Editing a nanobody against an archaeal TusA family protein

A binder for a small, charged protein has to cover nonpolar side chains without stranding the charges beside them, since burying a charge without a partner costs its hydration. The target here was a sulfurtransferase TusA family protein from a Candidatus Bathyarchaeota archaeon, and the binder was a nanobody. Every structure and binding effect below came from computation, with nothing measured.

Target sequence: MDRLILDARGKMCPWPVLLTSEKLKTIDSGALIEVIVDYPPAKENVVRFAEMKGHVVVDVKEENGQWRIIIKKS

Starting nanobody: QVQLVESGGGLVQAGGSLRLSCAASGSIDHDSEEGWYRQAPGKQRELVAAIYNGGDPAYADSVKGRFTLSRDNAKNTVYLQMNSLKPEDTAVYYCNVDDYKDYWGQGTQVTVSS

Predicted structure:
Amino acid sequence: MDRLILDARGKMCPWPVLLTSEKLKTIDSGALIEVIVDYPPAKENVVRFAEMKGHVVVDVKEENGQWRIIIKKS
Amino acid sequence: QVQLVESGGGLVQAGGSLRLSCAASGSIDHDSEEGWYRQAPGKQRELVAAIYNGGDPAYADSVKGRFTLSRDNAKNTVYLQMNSLKPEDTAVYYCNVDDYKDYWGQGTQVTVSS
Repeated sequence: MDRLILDARGKMCPWPVLLTSEKLKTIDSGALIEVIVDYPPAKENVVRFAEMKGHVVVDVKEENGQWRIIIKKS
Repeated sequence: QVQLVESGGGLVQAGGSLRLSCAASGSIDHDSEEGWYRQAPGKQRELVAAIYNGGDPAYADSVKGRFTLSRDNAKNTVYLQMNSLKPEDTAVYYCNVDDYKDYWGQGTQVTVSS
């Protein structure tokens, strides 16, 4: 089954984090979300946000100047 | 433990204004999200406006230019000034503080009649 996908490419701070926060509020504990961003500060901020909230960043994959951040909601 | 008390909702005609208040009891982490979400019947709860880590307010596209989010640090209160209200703004508005835990108010009804 495919993960829930949140496309945050082209979004300026703080929107990658805010969109991630909004989506995480709609899913169940244990569910996976994939957040796609297209610049390094957004990647770092989303990862830090998820970990500070106690979620698990399962993987961060870089492809073609973009990052896919896989987060498991705790 | 943080508790949130919302006020300021009600019935208003299109084009009117309302100001929502959210007073917090207890300590809020400086690395928090503070703001407002809304949920219309049959729809998912959506972000309206938020301040993240004490930065500048961010707004959903649907409310930009009409809504203003502000914070009174002395009163530990967040305000949402809603101007030029439209029937599409009709929803239950929820105050949200998301630090290490996700805190929500009980919700306040805003109804905008045509």

Residues are numbered sequentially along each chain, without antibody conventions. In the starting model, the nanobody's CDR2 loop and framework lay against the target's Pro14, Trp15, Val17, Leu18 and Phe49, while acidic residues from CDR1 and CDR3 met the target's Lys25 and Lys53. Each mutant was made from the running best, initially this design, and compared with it.

Mutant 1. Tyr59 to Phe in CDR2, with Asp98 to Tyr in CDR3, made predicted affinity fall steeply. Tyr59 had only grazed the target's Trp15, whereas Asp98 had formed salt bridges with its Lys25 and Lys53. The mutant could not be placed reliably. Losing that negative charge was a plausible cause, though neither edit was tested alone.

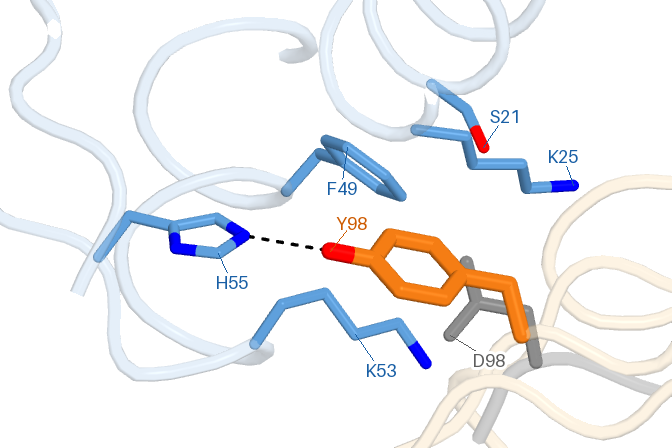
Asp98 to Tyr near target Ser21, Lys25, Phe49 and Lys53, with the old side chain gray, the new one orange and target residues blue. The close-ups each come from a single predicted structure, whose polar contacts are dashed; a bond that most other predictions lack is treated as absent in the text.

Mutant 2. Glu33 to Asp in CDR1 and Tyr52 to Ala in CDR2 were together predicted to be strongly deleterious. Glu33 had reached the target's Leu18, Ser21 and Lys25, and Tyr52 had covered its Pro14, Val17 and Phe49. No dependable binding mode emerged, perhaps because the shorter side chains left that surface uncovered.

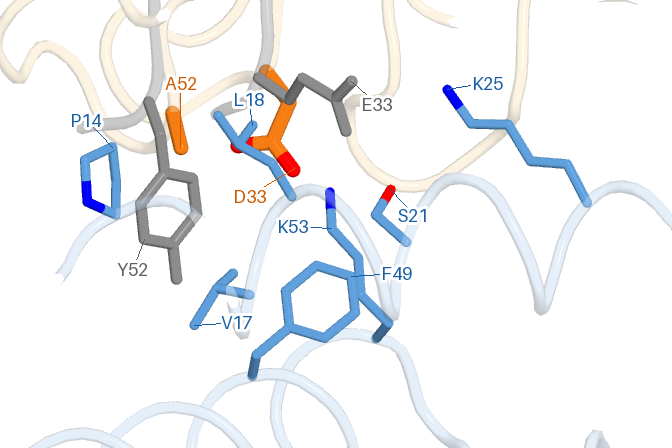
Tyr52 to Ala and Glu33 to Asp, with target Pro14, Val17, Leu18, Ser21, Lys25 and Phe49.

Mutant 3. Asp98 to Glu plus Asp99 to Ser, both in CDR3, gave a design far inferior by the score. Asp99 had held the target's Lys53 through a backbone hydrogen bond. The pair lengthened one acid and removed another, but the modelled complex was too uncertain to show which mattered.

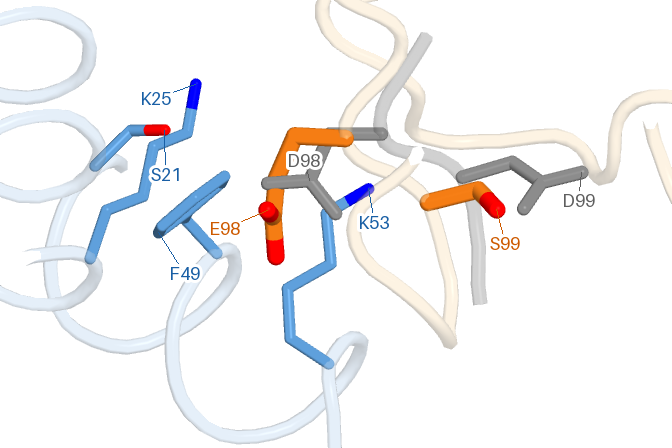
Asp98 to Glu and Asp99 to Ser, with target Ser21, Lys25, Phe49 and Lys53.

Mutant 4. With Asp98 to Asn and Asp99 to Asn, predicted affinity fell sharply. The amides preserved size but could not form salt bridges, and no trustworthy placement was found. This suggested that the target's Lys25 and Lys53 needed negative charge opposite them.

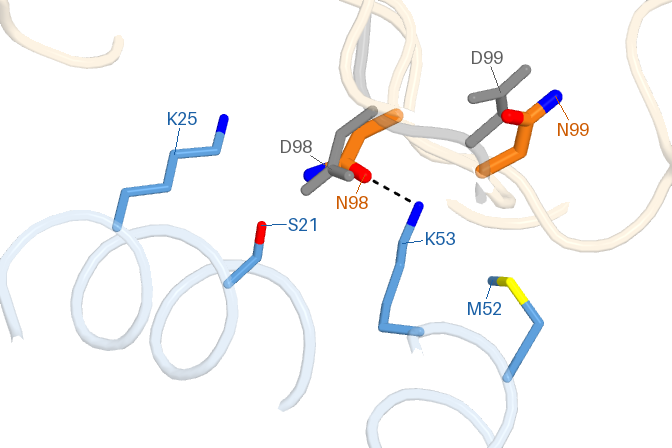
Asp98 to Asn and Asp99 to Asn, with target Ser21, Lys25, Met52 and Lys53.

Mutant 5. Tyr52 to Trp, combined with Asp98 to Asn, was predicted to be highly deleterious. The binding geometry became uncertain. The larger ring may have crowded the target's Val17 and Phe49, but the missing charge at position 98 could equally have been responsible.

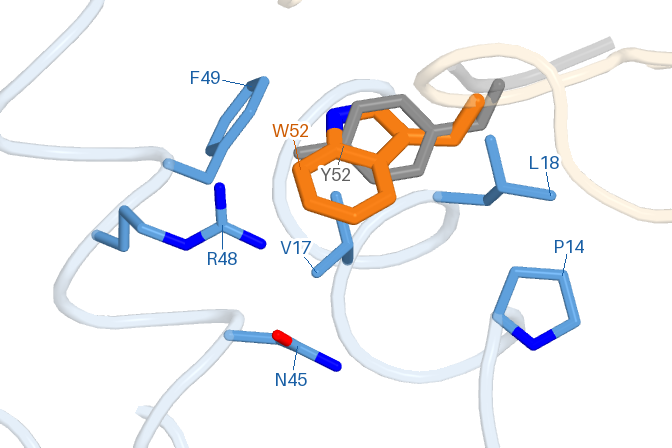
Tyr52 to Trp, with target Pro14, Val17, Leu18, Asn45, Arg48 and Phe49.

Mutant 6. Asp99 to Trp alone caused a large fall in predicted affinity. Asp99's backbone hydrogen bond with the target's Lys53 did not explain why its side chain should matter, and the mutant yielded no reliable complex. A bulky indole may have disturbed the loop carrying Asp98.

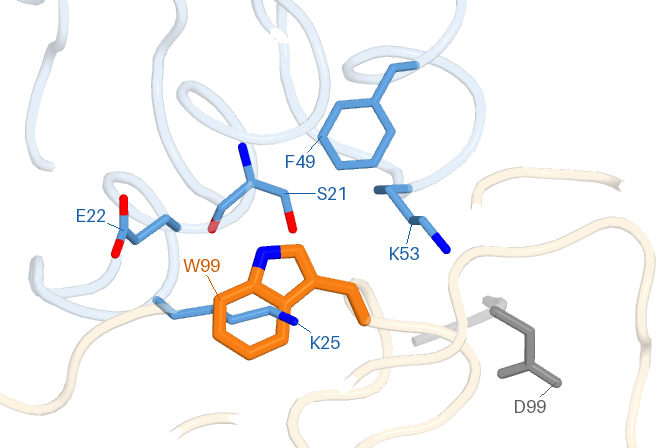
Asp99 to Trp, laid onto the earlier design's pose, with target Ser21, Lys25, Phe49 and Lys53.

Mutant 7. Glu33 to Leu in CDR1 and Asn53 to Tyr in CDR2 raised predicted affinity, and this became the running best. Leu33 gave up the glutamate's bonds to the target's Ser21 and Lys25 and nestled against its Val17 and Leu18. Tyr53 lay against target Arg48, where asparagine had made no lasting contact. In the framework, Tyr37 switched its hydrogen bond from target Lys25 to Glu22, and Leu47 lost its backbone bond to Glu22. The nanobody's Tyr52 and Asp98 gained contact with target Asn45 and Phe49, respectively. Better nonpolar burial probably helped, although the edits were not separated.

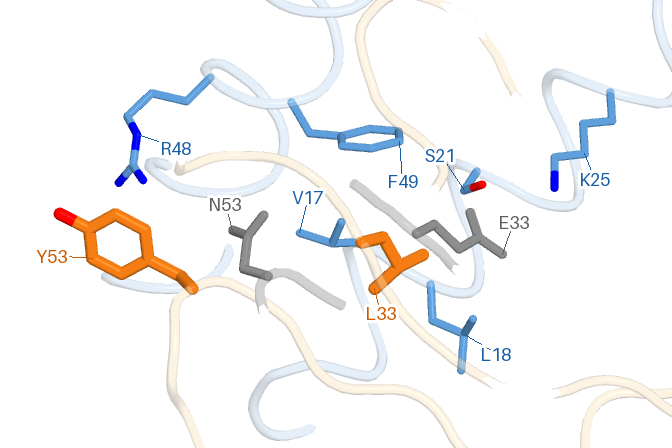
Glu33 to Leu and Asn53 to Tyr, with target Val17, Leu18, Ser21, Lys25, Arg48 and Phe49.

Mutant 8. Leu33 to Phe with Tyr53 to Asn proved far inferior by the score. The edits altered the contacts with the target's Val17, Leu18 and Arg48, and no convincing pose remained. Since the starting design had accommodated Asn53, the rigid ring at position 33 was the likelier problem.

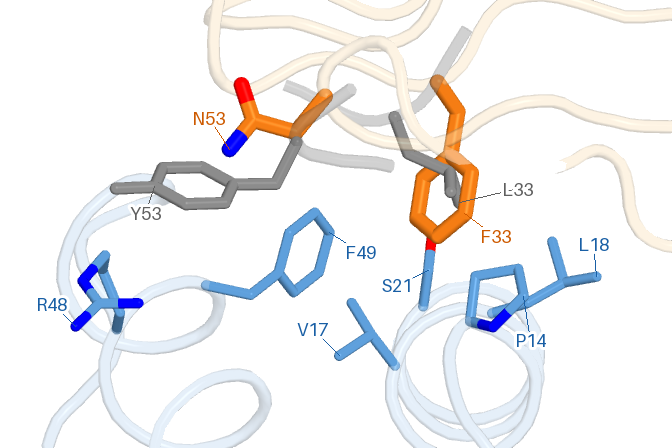
Leu33 to Phe and Tyr53 to Asn, with target Val17, Leu18, Arg48 and Phe49.

Mutant 9. Asp98 to Glu, now on its own, was predicted to be neutral, and the running best stood. Like aspartate, glutamate bridged the target's Lys25 and Lys53, hydrogen-bonded to Ser21 and touched Phe49. Nearby, the nanobody's Leu33 gained contact with Phe49, while its Asp31 lost a salt bridge to target Arg48. In this background, either acid apparently had suitable reach.

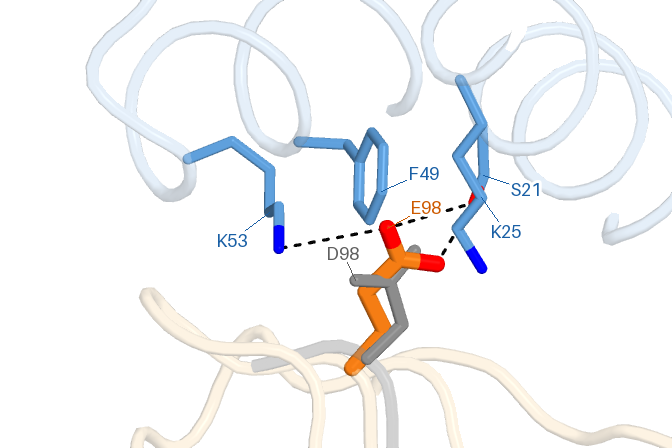
Asp98 to Glu, with target Ser21, Lys25, Phe49 and Lys53.

Mutant 10. Tyr52 to Lys and, in CDR3, Asp102 to Ser sent predicted affinity down sharply. Tyr52 had rested on the target's Val17 and Asn45, and Asp102 had paired with its Lys25. The mutant had no credible placement. Putting a cation on partly nonpolar surface and removing a lysine's partner could each have contributed.

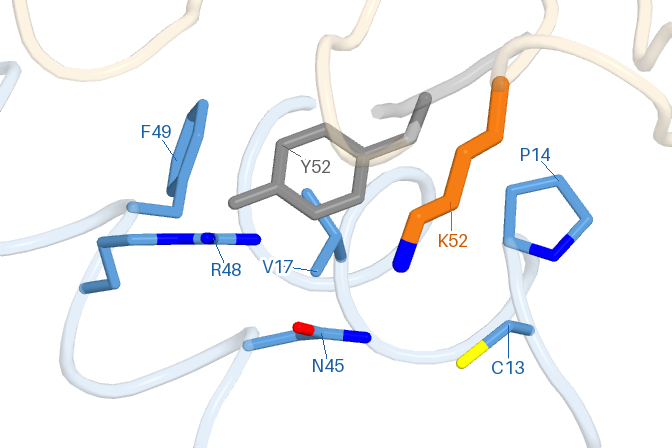
Tyr52 to Lys, with target Pro14, Val17, Asn45, Arg48 and Phe49.

Mutant 11. Tyr53 to Phe and Tyr59 to Ser left predicted affinity about level, and neither was kept. Phe53 lost steady contact with the target's Arg48, while Ser59, like tyrosine, merely brushed its Trp15. The nanobody's Tyr37 and Ala50 also stopped packing against target Glu22 and Leu18, respectively. These contacts seemed dispensable, hinting that Leu33 had contributed more than Tyr53 to mutant 7.

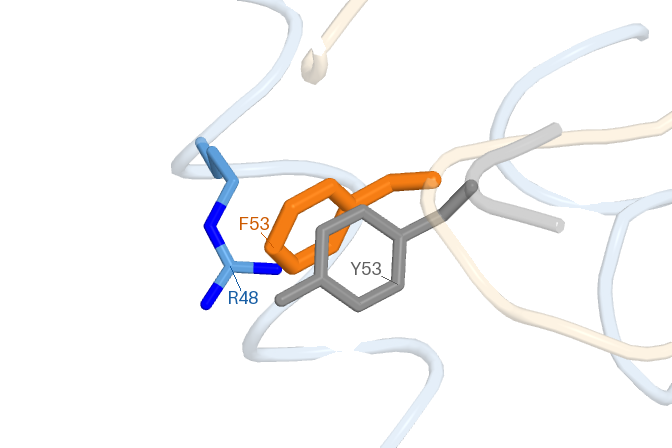
Tyr53 to Phe, with target Arg48.

Mutant 12. Asp29 to Asn in CDR1, paired with Asp99 to Trp, was predicted to be severely deleterious. Asp29 had scarcely reached the target's Met52, and Asp99 had retained its backbone bond to Lys53. The complex could not be modelled with confidence. As in mutant 6, tryptophan may have been enough to account for this.

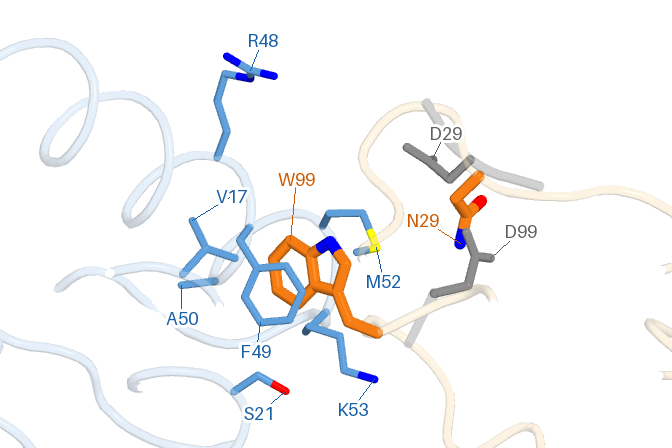
Asp99 to Trp and Asp29 to Asn, laid onto the earlier design's pose, with target Arg48, Phe49, Met52 and Lys53.

Mutant 13. Asp56 to Pro in CDR2 was predicted to be beneficial and was carried forward. Both residues only skimmed the target's Cys13 and Pro14. The nanobody also lost the salt bridge from Asp31 to target Arg48 and the packing of Tyr37 against target Glu22, so contacts did not explain the gain. Proline may have stiffened the loop or removed an unhelpful charge.

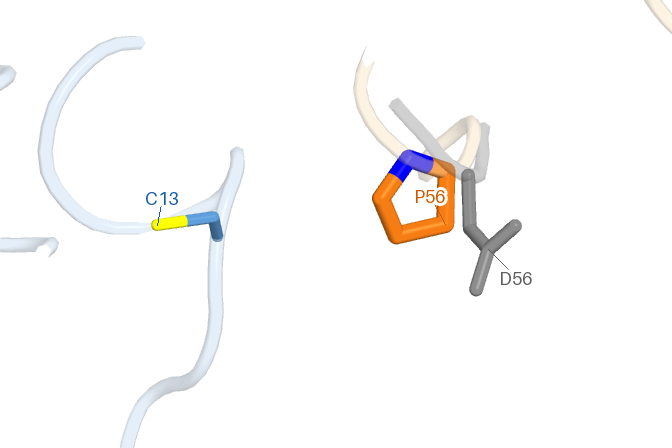
Asp56 to Pro, with target Cys13.

Mutant 14. Asp99 to Ser with Tyr100 to Arg, both in CDR3, was superior by the score and became the running best. Ser99 kept the backbone hydrogen bond to the target's Lys53. Arg100 lay against that lysine as tyrosine had, but lacked tyrosine's backbone bond to it. The contacts offered no clear reason for the improvement, though position 99 evidently did not need an acid here.

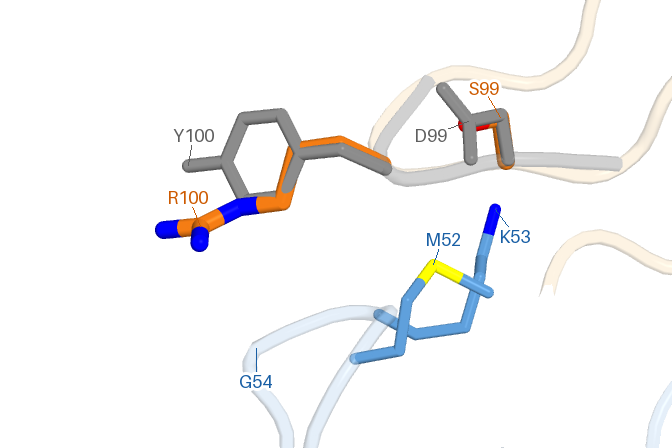
Tyr100 to Arg and Asp99 to Ser, with target Met52, Lys53 and Gly54.

Mutant 15. Asp98 to Glu in this new background left predicted affinity essentially unchanged and was not adopted. Glutamate again preserved the contacts with the target's Ser21, Lys25, Phe49 and Lys53. The nanobody's Arg100 gained a backbone bond to Lys53, while its Tyr37 lost the hydrogen bond to target Glu22. Charge again appeared to matter more than length.

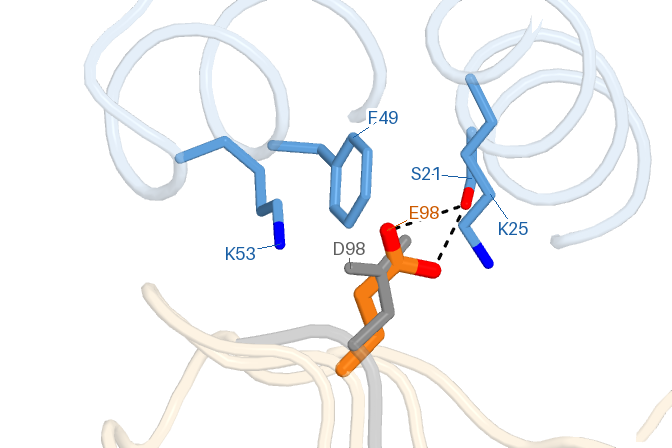
Asp98 to Glu, with target Ser21, Lys25, Phe49 and Lys53.

Mutant 16. Gly55 to Arg in CDR2 and Arg100 to Pro in CDR3 lowered predicted affinity greatly. Arg55 reached the target's Cys13, where glycine had made no steady contact, and Pro100 met target Met52 and formed a backbone bond with Lys53. However, the nanobody's Leu33 left target Val17, Tyr53 left Arg48, and Asp98 lost its salt bridge to Lys25. Peripheral gains seemed to have come at the expense of central contacts.

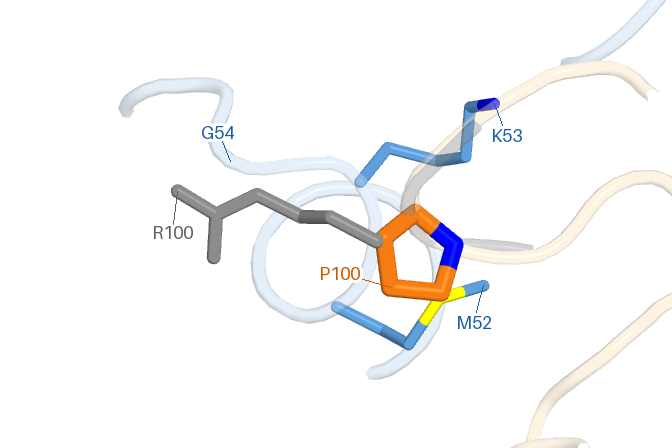
Arg100 to Pro, with target Met52, Lys53 and Gly54.

Mutant 17. Gly55 to Arg, this time with Lys101 to Asp in CDR3, was far inferior by the score. Position 101 stayed at the fringe of the target's Lys53 with either charge. Arg55 again touched target Cys13, and the nanobody's Leu33 again lost target Val17. The repetition suggested that replacing glycine shifted the binder, though that edit was never isolated.

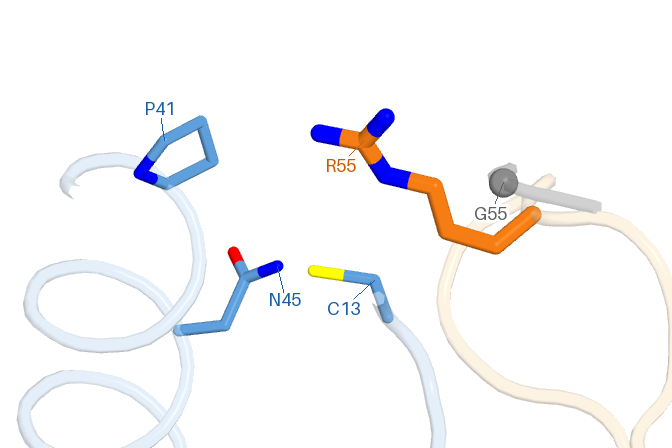
Gly55 to Arg, with target Cys13, Pro41 and Asn45.

Mutant 18. Leu33 to Gln was predicted to be strongly deleterious. Leucine had packed against the target's Val17, Leu18 and Phe49, whereas glutamine kept only Leu18, adding a hydrogen bond to its backbone. The nanobody's Ala50 also lost Leu18, and its Asp98 lost both the salt bridge to target Lys25 and packing against Lys53. A polar bond apparently could not replace the nonpolar burial.

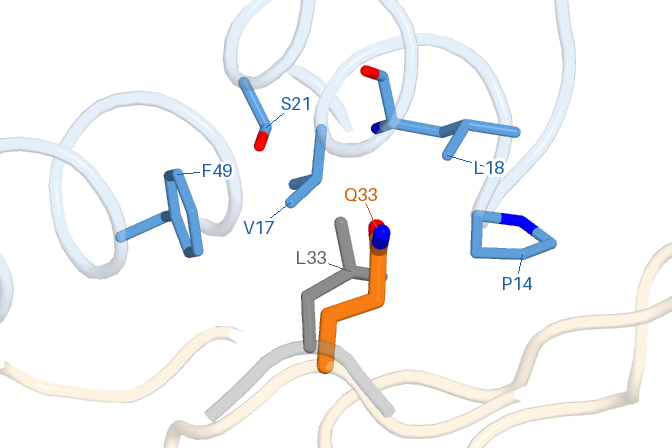
Leu33 to Gln, with target Val17, Leu18, Ser21 and Phe49.

The best design overall was mutant 14, carrying Glu33 to Leu, Asn53 to Tyr, Asp56 to Pro, Asp99 to Ser and Tyr100 to Arg. It was far superior to the start by the score, with a predicted interface of moderate confidence.

Final nanobody: QVQLVESGGGLVQAGGSLRLSCAASGSIDHDSLEGWYRQAPGKQRELVAAIYYGGPPAYADSVKGRFTLSRDNAKNTVYLQMNSLKPEDTAVYYCNVDSRKDYWGQGTQVTVSS

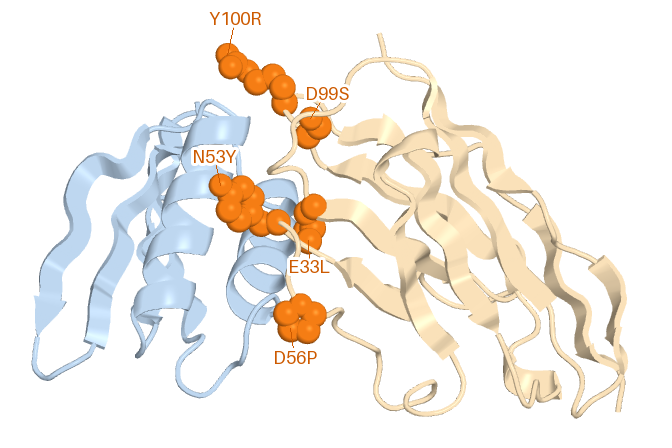
The final complex, with the target pale blue, the binder pale orange and side chains that differ from the start as orange spheres.

The predictions favored a binder that covered the target's nonpolar patch and supplied acids to the lysines beside it. Leucine at binder position 33 suited target Val17, Leu18 and Phe49, with Tyr52 alongside and Leu47, Ala50 and Ala58 extending the cover over target Leu18, Trp15 and Pro14. Position 98 called for aspartate or glutamate between target Lys25 and Lys53, supported by Asp102. Proline was favored at 56, and serine at 99 together with arginine at 100, while positions 53 and 59 tolerated change.

The clearest things to avoid were glutamine at 33 and tryptophan at 99. On the weaker evidence of paired edits, the predictions also disfavored phenylalanine at 33, arginine at 55, replacing Tyr52, and removing the charge at 98 or 102.